# Improving an antibody against an AlpA family phage regulatory protein, one swap at a time

Target, an AlpA family phage regulatory protein from Enterobacteriaceae: MKKFIEPTPEQRRHLLNEYGVPYDRIVREKERRDITSLCRSSAWEMEQNEAYPQRRKIGKAGAGWLLSDLLHWLRNLDR

Starting antibody Fv, with heavy chain H: and light chain L: each numbered sequentially: VH: EVQLVQSGAEVKKPGESLKISCKGSGYIFTLYWIGWVRQMPGKGLEWMGIINPHDSDTRYSPSFQGQVTISADKSISTAYLQWSSLKASDTAMYYCARKWVLKWFFEFWGQGTLVTVSS VL: DIVMTQSPDSLAVSLGERATINCKSSQSLFDSYYGVNALAWYQQKPGQPPKLLIYWASYRDSGVPDRFSGSGSGTDFTLTISSLQAEDVAVYYCQQYLELPPTFGQGTKVEIK

Backbone model:
């Protein structure tokens, strides 16, 4: 299982620009499934094995994933 | 490179069943939703539905709900469109396509499968 | 469902001239989460599958020639071919993806005059 390595700030900016998205965002579970297609249990298992982006807790908004982390993860699997 | 290769043209009679296929290659099949689009002769494009091949979560356009079955076999990287009983009005070109990562539009398209239903 | 209406249904344009295709949606396509409009344009040449040209109303897909540009916002969108080439003879479709089910315009046929 390939380990997930967080992108650098420059890599994040490049990925967001490539997809036409001006700013990074927290992605909730519903949208995460639409983006990466993994079901919740598979994503959770991979996260426990450091093979998926770690969830981030942002204030009272709850937990989610950085969009740039998800895009980076996809890019590295398609390499 | 990403490729979606569809099964060949079909000539059928009303009342017969049919299952056409779309095989994805050049990418990790289970990471992307696959959808189906109908184009009746001389007409425009109609979004039929889409499937998440990882867990078979399937979403249909209301116009096609109950009219067709979309399925996938992730072990062979293949999505399917199926009719239990064809009608003459099902005569059309059918495309499979892969969803763009963020939103519900199609980045890559199969070559199409012509289905002709006539007596 | 969001209704997409294209105009004209067909147009004939001389080689090297500008072709303009309009697309209207029954409601705003602005996606407040991404800050962009959820509209794509496709080209379908005779006997071929559709090909993605434009997404987010104005972003060209990889490999799409610069003569293709998209513009507009809210409910009104335009695809422009700045200098029509012979290979641009096709039917063009707009598609909204703000909500499910995604819906297409009826298509605009572009021909050489």
């Amino acid at each position: 299982m390939k380990k997930f390595i967080e992108p650098t700030p420059e890599q994040r900016r490049h990925l967001l620009n490539e997809y036409g998205v001006p700013y990074d965002r927290i992605v909730r579970e519903k949208e995460r499934r639409d983006i990466t297609s993994l079901c919740r249990s598979s994503a959770w298992e991979m996260e426990q094995n450091e093979a998926y982006p770690q969830r981030r807790k942002i204030g009272k908004a709850g937990a989610g994933w950085l969009l740039s982390d998800l895009l980076h993860w996809l890019r590295n699997l398609d390499r | 490179e990403v490729q979606l290769v569809q099964s060949g043209a079909e000539v059928k009679k009303p009342g017969e069943s049919l299952k056409i296929s779309c095989k994805g290659s050049g990418y990790i099949f289970t990471l992307y939703w696959i959808g189906w689009v109908r184009q009746m002769p001389g007409k425009g494009l109609e979004w039929m539905g889409i499937i998440n091949p990882h867990d078979s979560d399937t979403r249909y356009s209301p116009s096609f709900q109950g009219q067709v079955t979309i399925s996938a076999d992730k072990s062979i990287s293949t999505a399917y469109l199926q009719w239990s009983s064809l009608k003459a009005s099902d005569t059309a070109m059918y495309y499979c396509a892969r969803k763009w990562v963020l939103k519900w539009f199609f980045e890559f398209w199969g070559q199409g499968t012509l289905v002709t239903v006539s007596s | 469902d969001i209704v997409m209406t294209q105009s004209p249904d067909s147009l004939a344009v001389s080689l090297g001239e500008r072709a303009t295709i309009n697309c209207k949606s029954s409601q705003s396509l602005f996606d407040s989460y991404y800050g962009v409009n959820a509209l794509a344009w496709y080209q379908q040449k005779p006997g071929q599958p559709p090909k993605l040209l434009i997404y987010w109303a104005s972003y060209r897909d990889s490999g799409v020639p610069d003569r293709f540009s998209g513009s507009g916002s809210g409910t009104d969108f335009t695809l422009t071919i700045s200098s029509l080439q012979a290979e641009d003879v096709a039917v063009y479709y707009c598609q909204q993806y703000l909500e499910l089910p995604p819906t297409f315009g009826q298509g605009t046929k572009v021909e050489i005059k």

Every structure here is a computed model, and every change in binding reflects how a structure prediction model rated that variant's interface, not a laboratory measurement.

## Aspartate in place of H:Asn52

This variant put aspartate in place of H:Asn52, in CDR-H2. It ranked far lower than the starting design, which therefore stayed as the template, the best design so far. H:Asn52 had packed on the target's Ser37 and hydrogen-bonded to its backbone. The model could not place Asp52 reliably. Perhaps a neutral amide suits this spot better than a charged acid.

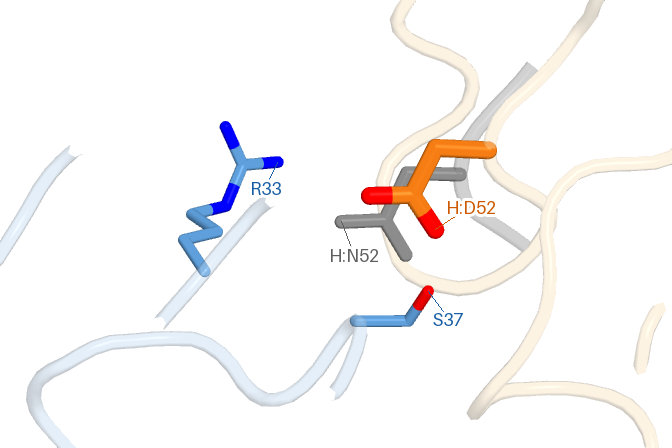
Aspartate in place of H:Asn52, with the old side chain gray, the new one orange and target residues Arg33 and Ser37 blue. Throughout, dashed lines are the polar contacts of just the one model drawn; a bond that most other predictions lack is treated as absent in the text.

## Leucine in place of H:Asn52, tyrosine in place of H:Arg59, tyrosine in place of L:Ser32, alanine in place of L:Val36

Two heavy-chain swaps in CDR-H2 were joined by two in CDR-L1. Together they made a far poorer predicted binder, and the template was kept. H:Asn52 had bonded to target Ser37, while H:Arg59 had formed a salt bridge with target Asp34 despite lying near the like-charged Arg33. L:Ser32 had no steady contact, and L:Val36 only grazed Gly20. None of the new side chains settled confidently. Leucine and tyrosine cannot replace the lost amide and positive charge, a likely but unisolated cause.

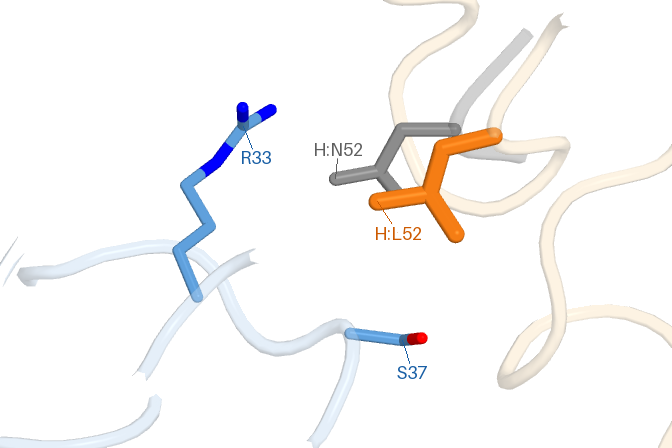
Leucine in place of H:Asn52, near target residues Arg33 and Ser37.

## Histidine in place of H:Trp104

Here histidine took the place of H:Trp104, in CDR-H3. Predicted affinity was far lower, so the template did not change. The tryptophan had packed on the target's Asp34; the histidine's position was uncertain. The smaller ring probably offered too little surface for that packing.

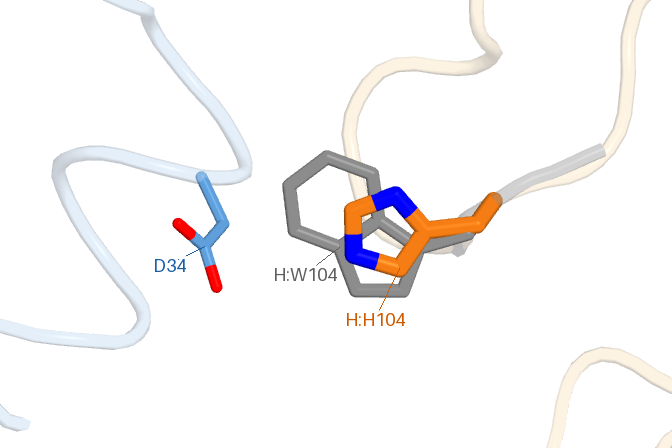
Histidine in place of H:Trp104, laid onto the earlier design's pose near target Asp34.

## Glutamate in place of H:Leu31, alanine in place of H:Leu102, glutamine in place of L:Tyr33, phenylalanine in place of L:Tyr34

These swaps touched CDR-H1, CDR-H3 and CDR-L1. The modelled interaction became far weaker, and the template stood. H:Leu31 had packed on target Leu38, Trp73, Leu74 and Leu77, with its backbone hydrogen-bonded to Ser37. H:Leu102 had packed on Ile35, L:Tyr33 had contacted Arg25, Ile26 and Glu31, and L:Tyr34 had met Val21 and Glu31. No replacement was placed with confidence. A charge set among nonpolar residues at H:31 may have hurt, though four swaps together cannot show which mattered.

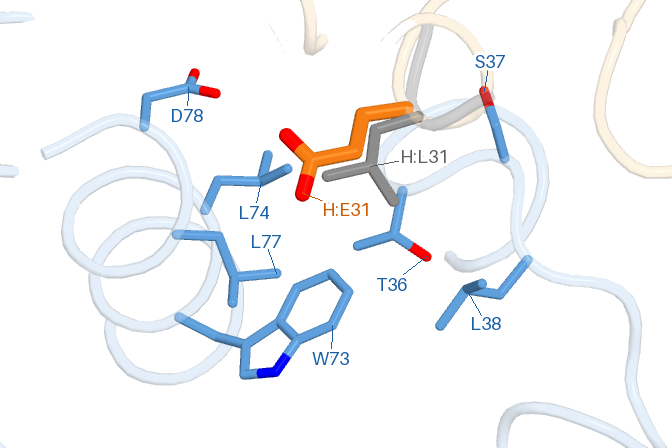
Glutamate in place of H:Leu31, laid onto the earlier design's pose near target residues Ser37, Leu38, Trp73, Leu74 and Leu77.

## Tyrosine in place of H:Leu31

This variant tested H:31 alone, with tyrosine for leucine. It was a poorer predicted binder, though the drop was smaller than in the variants above, and the template was retained. The leucine's packing on target Leu38, Trp73, Leu74 and Leu77 had no dependable counterpart in the new model. Tyrosine's extra bulk may have fitted poorly.

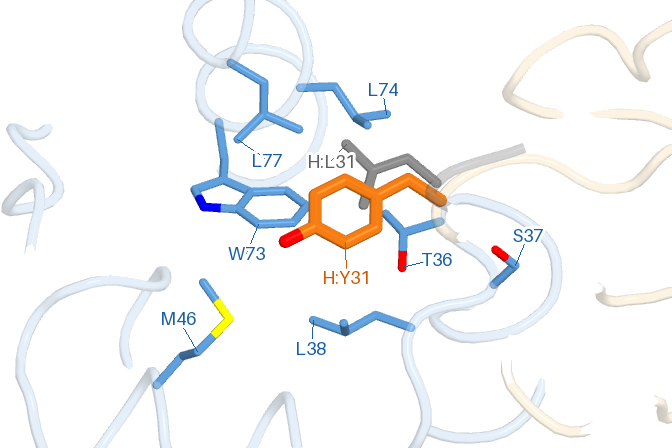
Tyrosine in place of H:Leu31, near target residues Ser37, Leu38, Trp73, Leu74 and Leu77.

## Lysine in place of H:Leu31, isoleucine in place of H:Arg59, arginine in place of L:Tyr34, histidine in place of L:Tyr55

Two swaps fell on each chain. The variant ranked far lower and was not carried forward. Lysine replaced the leucine that had packed among the target's nonpolar residues, and isoleucine removed the charge that had paired with Asp34. L:Tyr34 had met Val21 and Glu31, and L:Tyr55, in the framework, had hydrogen-bonded to the backbone of Glu18. All four new side chains were poorly defined. Losing the positive charge at H:59 is one plausible contributor.

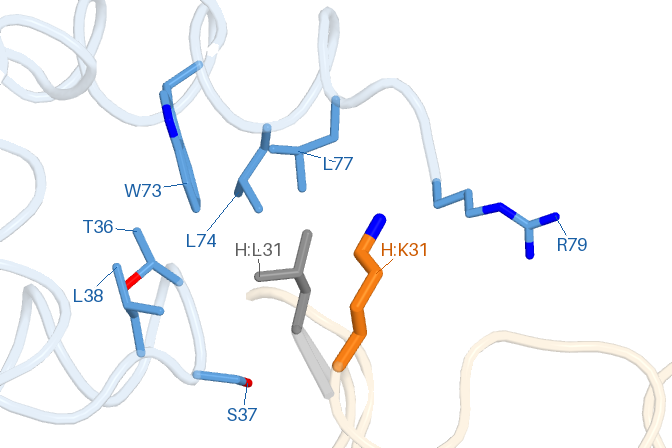
Lysine in place of H:Leu31, near target residues Ser37, Leu38, Trp73, Leu74, Leu77 and Arg79.

## Valine in place of H:Asn52, phenylalanine in place of H:Arg59, isoleucine in place of L:Tyr33, phenylalanine in place of L:Tyr55

All four swaps replaced a polar or charged side chain with a nonpolar one. Predicted affinity fell far below the template's, which remained in use. The original residues had hydrogen-bonded to the target at Ser37, Ile26, Glu31 and Glu18, and paired with Asp34. The new ones had no trustworthy placement. The shared loss of polar groups is a reasonable explanation, but the swaps were not separated.

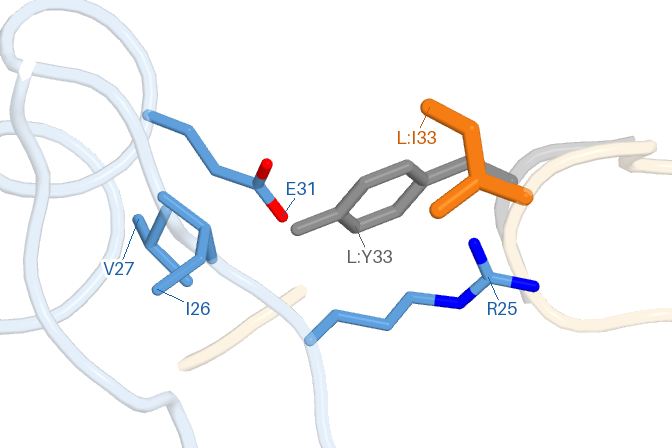
Isoleucine in place of L:Tyr33, laid onto the earlier design's pose near target residues Arg25, Ile26 and Glu31.

## Lysine in place of H:Asp55

Lysine replaced H:Asp55, in CDR-H2. This was a far poorer predicted binder, leaving the template as it was. The aspartate had formed a salt bridge with the target's Arg33 and packed on Cys39. Lysine, whose pose was unclear, would probably repel that arginine.

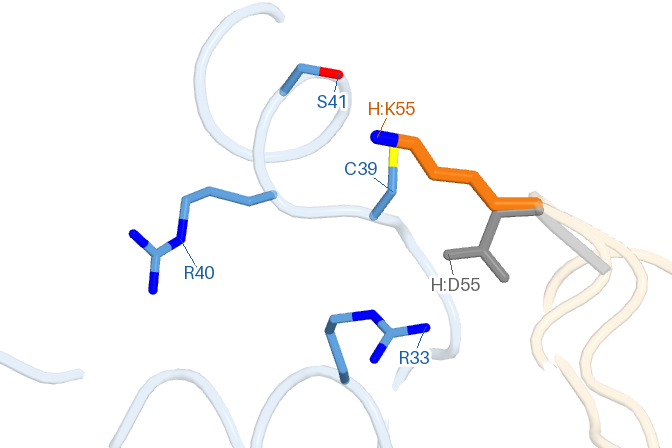
Lysine in place of H:Asp55, laid onto the earlier design's pose near target residues Arg33, Cys39 and Arg40.

## Threonine in place of H:Asp55

The same position next received threonine. The modelled interaction was again far weaker, and the template held. Threonine is neutral, so it could not keep the salt bridge with target Arg33, and the model gave it no firm position. Loss of the negative charge is the likely problem.

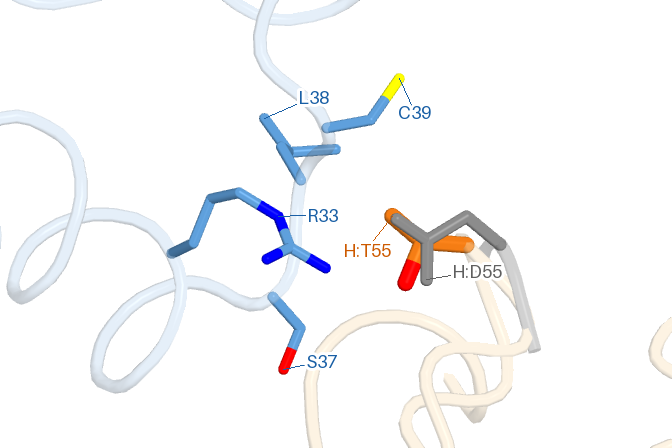
Threonine in place of H:Asp55, laid onto the earlier design's pose near target residues Arg33, Ser37 and Cys39.

## Glycine in place of H:Asp57, arginine in place of H:Lys99, serine in place of H:Val101, phenylalanine in place of H:Trp104

One swap lay in CDR-H2 and three in CDR-H3. The variant ranked far lower, so nothing was carried forward. H:Asp57 had paired with target Arg33, H:Lys99 had hydrogen-bonded to the backbone of Asp34, H:Val101 had packed on Tyr19 and Leu74, and H:Trp104 had packed on Asp34. The new contacts could not be read reliably. Glycine's missing charge may have contributed, but no single swap can be blamed.

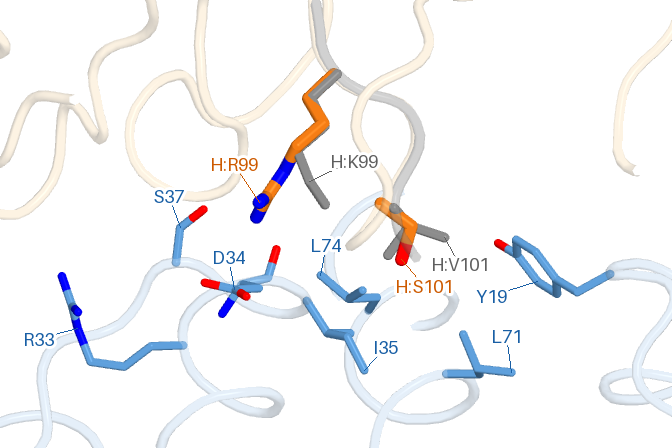
Serine in place of H:Val101 and arginine in place of H:Lys99, laid onto the earlier design's pose near target residues Tyr19, Asp34 and Leu74.

## Leucine in place of H:Ile28, leucine in place of H:Val101, asparagine in place of L:Tyr34, asparagine in place of L:Tyr59

Two nonpolar exchanges were combined with two tyrosine-to-asparagine swaps. Predicted affinity was far lower, and the template persisted. H:Ile28 had packed on target Leu77 and H:Val101 on Tyr19 and Leu74; L:Tyr34 had met Val21 and Glu31, and L:Tyr59 had packed on Gly20. None of the replacements was confidently located. The loss of two aromatic rings might matter, but the group leaves this open.

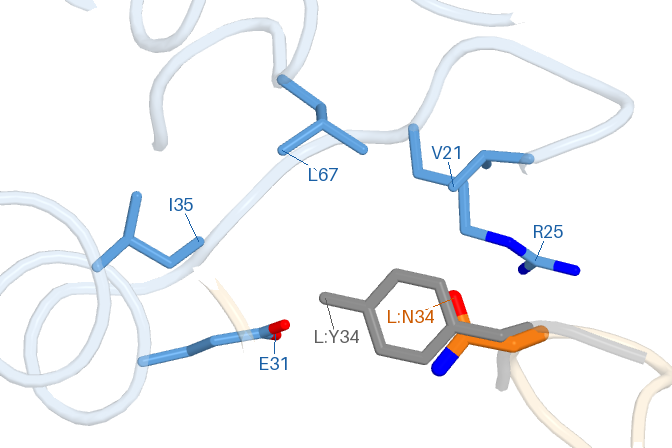
Asparagine in place of L:Tyr34, laid onto the earlier design's pose near target residues Val21 and Glu31.

## Alanine in place of H:Val101

Alanine alone replaced H:Val101, in CDR-H3. This variant ranked higher and became the new template. Alanine kept the packing on target Tyr19 but lost that on Leu74. Elsewhere, H:His54 gained a hydrogen bond to the backbone of Cys39 and H:Asp57 packed on Arg33, while H:Trp33 lost its bond to the backbone of Arg33 and H:Arg59 came near the like-charged Lys30. These mixed changes do not fully explain the gain; a smaller side chain may simply have fitted better.

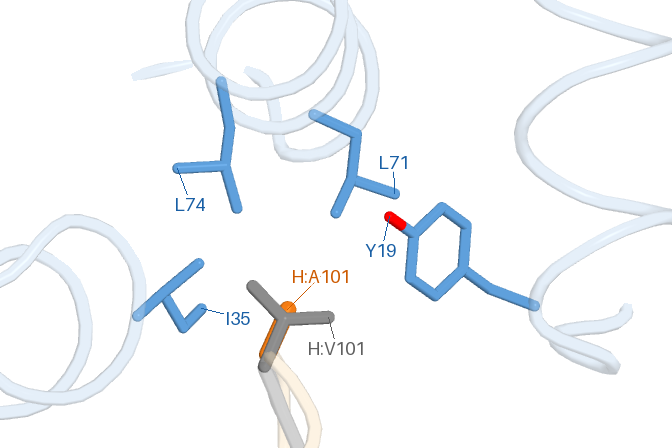
Alanine in place of H:Val101, near target residues Tyr19, Ile35, Leu71 and Leu74.

## Glycine in place of H:Asp57, arginine in place of H:Leu102, phenylalanine in place of L:Tyr34, histidine in place of L:Tyr55

These swaps were made on the template carrying H:Ala101. The result was a far poorer predicted binder, and that template stayed. H:Asp57 had paired with target Arg33, H:Leu102 had packed on Tyr19 and Ile35, L:Tyr34 had packed on Val21, and L:Tyr55 had bonded to the backbone of Glu18. The new side chains lacked a credible pose. Placing a charge where leucine had made nonpolar contacts may be part of the cause.

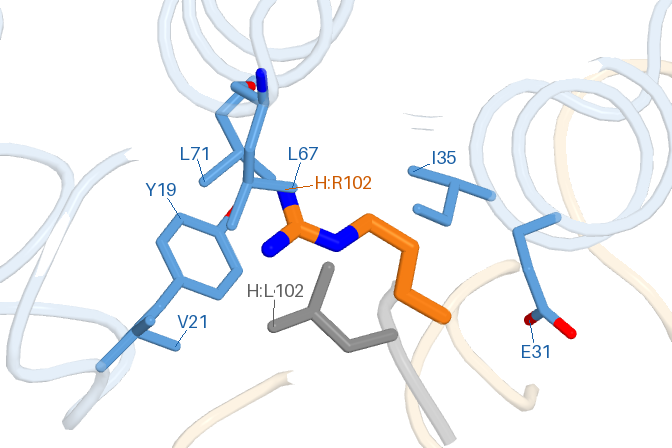
Arginine in place of H:Leu102, laid onto the earlier design's pose near target residues Tyr19, Glu31 and Ile35.

## Asparagine in place of H:Leu31, aspartate in place of H:His54, glutamine in place of L:Val36, phenylalanine in place of L:Tyr59

Four swaps covered CDR-H1, CDR-H2, CDR-L1 and CDR-L2. The modelled interaction became stronger, and all four were carried into the template. Asn31 kept packing on target Trp73 but lost Leu74 and its backbone bond to Ser37, a bond that H:Thr30's backbone now made. Asp54 retained histidine's contacts with Leu38, Cys39 and Ser42, and Phe59 still packed on Gly20. Gln36 gained a hydrogen bond to the backbone of Gly20, and H:Trp33 gained contacts with Arg33 and Ser37. The added polar contact at L:36 may have helped, but the swaps' shares are unknown.

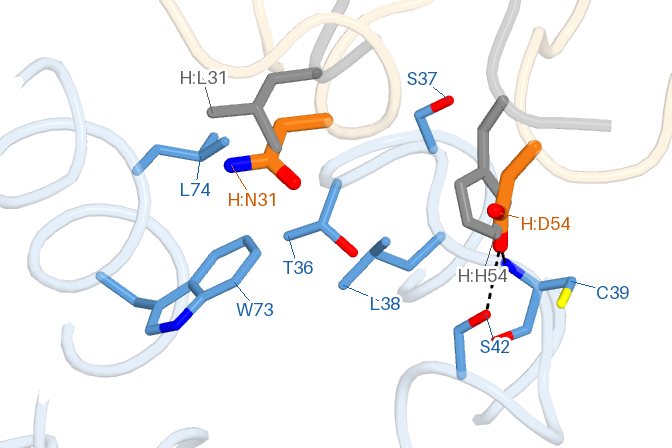
Asparagine in place of H:Leu31 and aspartate in place of H:His54, near target residues Ser37, Leu38, Cys39, Ser42 and Trp73.

## Glutamine in place of H:Tyr32, tyrosine in place of H:Trp33, tyrosine in place of H:Asp57, asparagine in place of L:Tyr34

Three heavy-chain swaps accompanied one in the light chain. The variant ranked far lower, and the template was unchanged. H:Tyr32 had packed on target Leu74; H:Trp33 had packed on Asp34 and Ser37 and bonded to the backbone of Arg33 and Asp34. H:Asp57 had paired with Arg33, and L:Tyr34 had met Val21 and Glu31. The replacements' positions were all doubtful. Reduced aromatic surface may have weakened the fit, though the cause was not isolated.

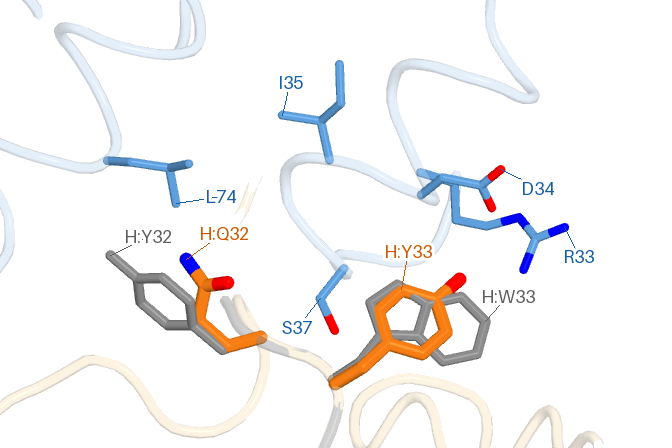
Tyrosine in place of H:Trp33 and glutamine in place of H:Tyr32, laid onto the earlier design's pose near target residues Arg33, Asp34, Ser37 and Leu74.

## Histidine in place of H:Gly26, tyrosine in place of H:Thr30, tyrosine in place of H:Ala101, lysine in place of H:Trp104

Two swaps in CDR-H1 were paired with two in CDR-H3. Predicted affinity was far lower, so the template was kept. H:Gly26 had made only slight contact with target Asp78, H:Thr30's backbone had bonded to Ser37, H:Ala101 had packed on Tyr19, and H:Trp104 had packed on Asp34. No new contact could be trusted. Three of the swaps added bulk, which may have disturbed the fit.

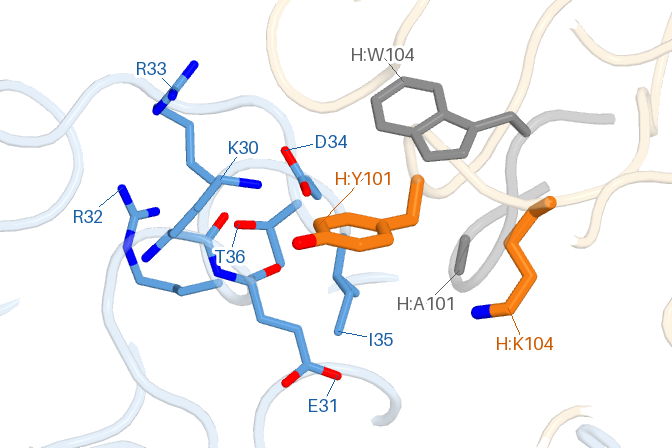
Tyrosine in place of H:Ala101 and lysine in place of H:Trp104, laid onto the earlier design's pose near target residues Arg33, Asp34 and Ile35.

## The best design

The best design carried H:Asn31, H:Asp54, H:Ala101, L:Gln36 and L:Phe59. It ranked far higher than the starting design, although its modelled interface was only moderately confident.

Best design: VH: EVQLVQSGAEVKKPGESLKISCKGSGYIFTNYWIGWVRQMPGKGLEWMGIINPDDSDTRYSPSFQGQVTISADKSISTAYLQWSSLKASDTAMYYCARKWALKWFFEFWGQGTLVTVSS VL: DIVMTQSPDSLAVSLGERATINCKSSQSLFDSYYGQNALAWYQQKPGQPPKLLIYWASFRDSGVPDRFSGSGSGTDFTLTISSLQAEDVAVYYCQQYLELPPTFGQGTKVEIK

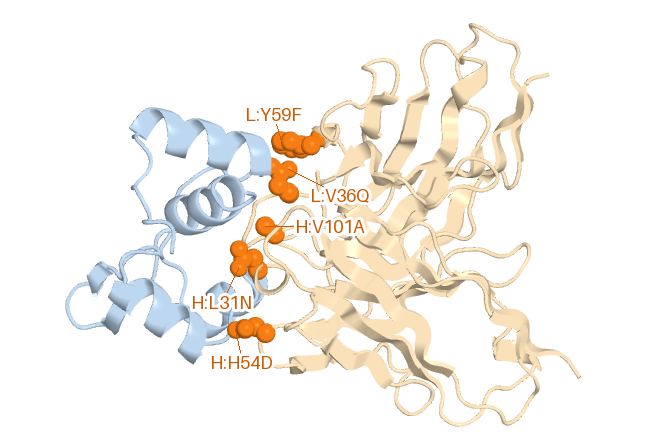
The whole final complex, with the target pale blue, the binder pale orange and the side chains that differ from the start shown as orange spheres.

## What this target wants from a binder

The clearest lessons come from swaps tested alone. The predictions favor an acid at H:55, near the target's Arg33, and disfavor lysine or threonine there. They favor asparagine over aspartate at H:52, beside Ser37, and tryptophan over histidine at H:104, beside Asp34. At H:101, against Tyr19, they favor small alanine over valine; leucine, serine and tyrosine appeared only in losing groups.

At H:31, near Trp73, tyrosine alone was disfavored, and glutamate and lysine fell within losing groups. Neutral asparagine was accepted, but only alongside other swaps. The same doubt covers aspartate at H:54, glutamine at L:36 and phenylalanine at L:59.

Other positions rest on grouped evidence. The predictions tentatively favor keeping the charges of H:Asp57 and H:Arg59, which pair with Arg33 and Asp34, nonpolar H:Leu102 against Tyr19 and Ile35, and the aromatic residues H:Trp33, L:Tyr33, L:Tyr34 and L:Tyr55. What they advise against is positive charge facing Arg33, charge among the nonpolar contacts, and loss of aromatic surface beside Asp34.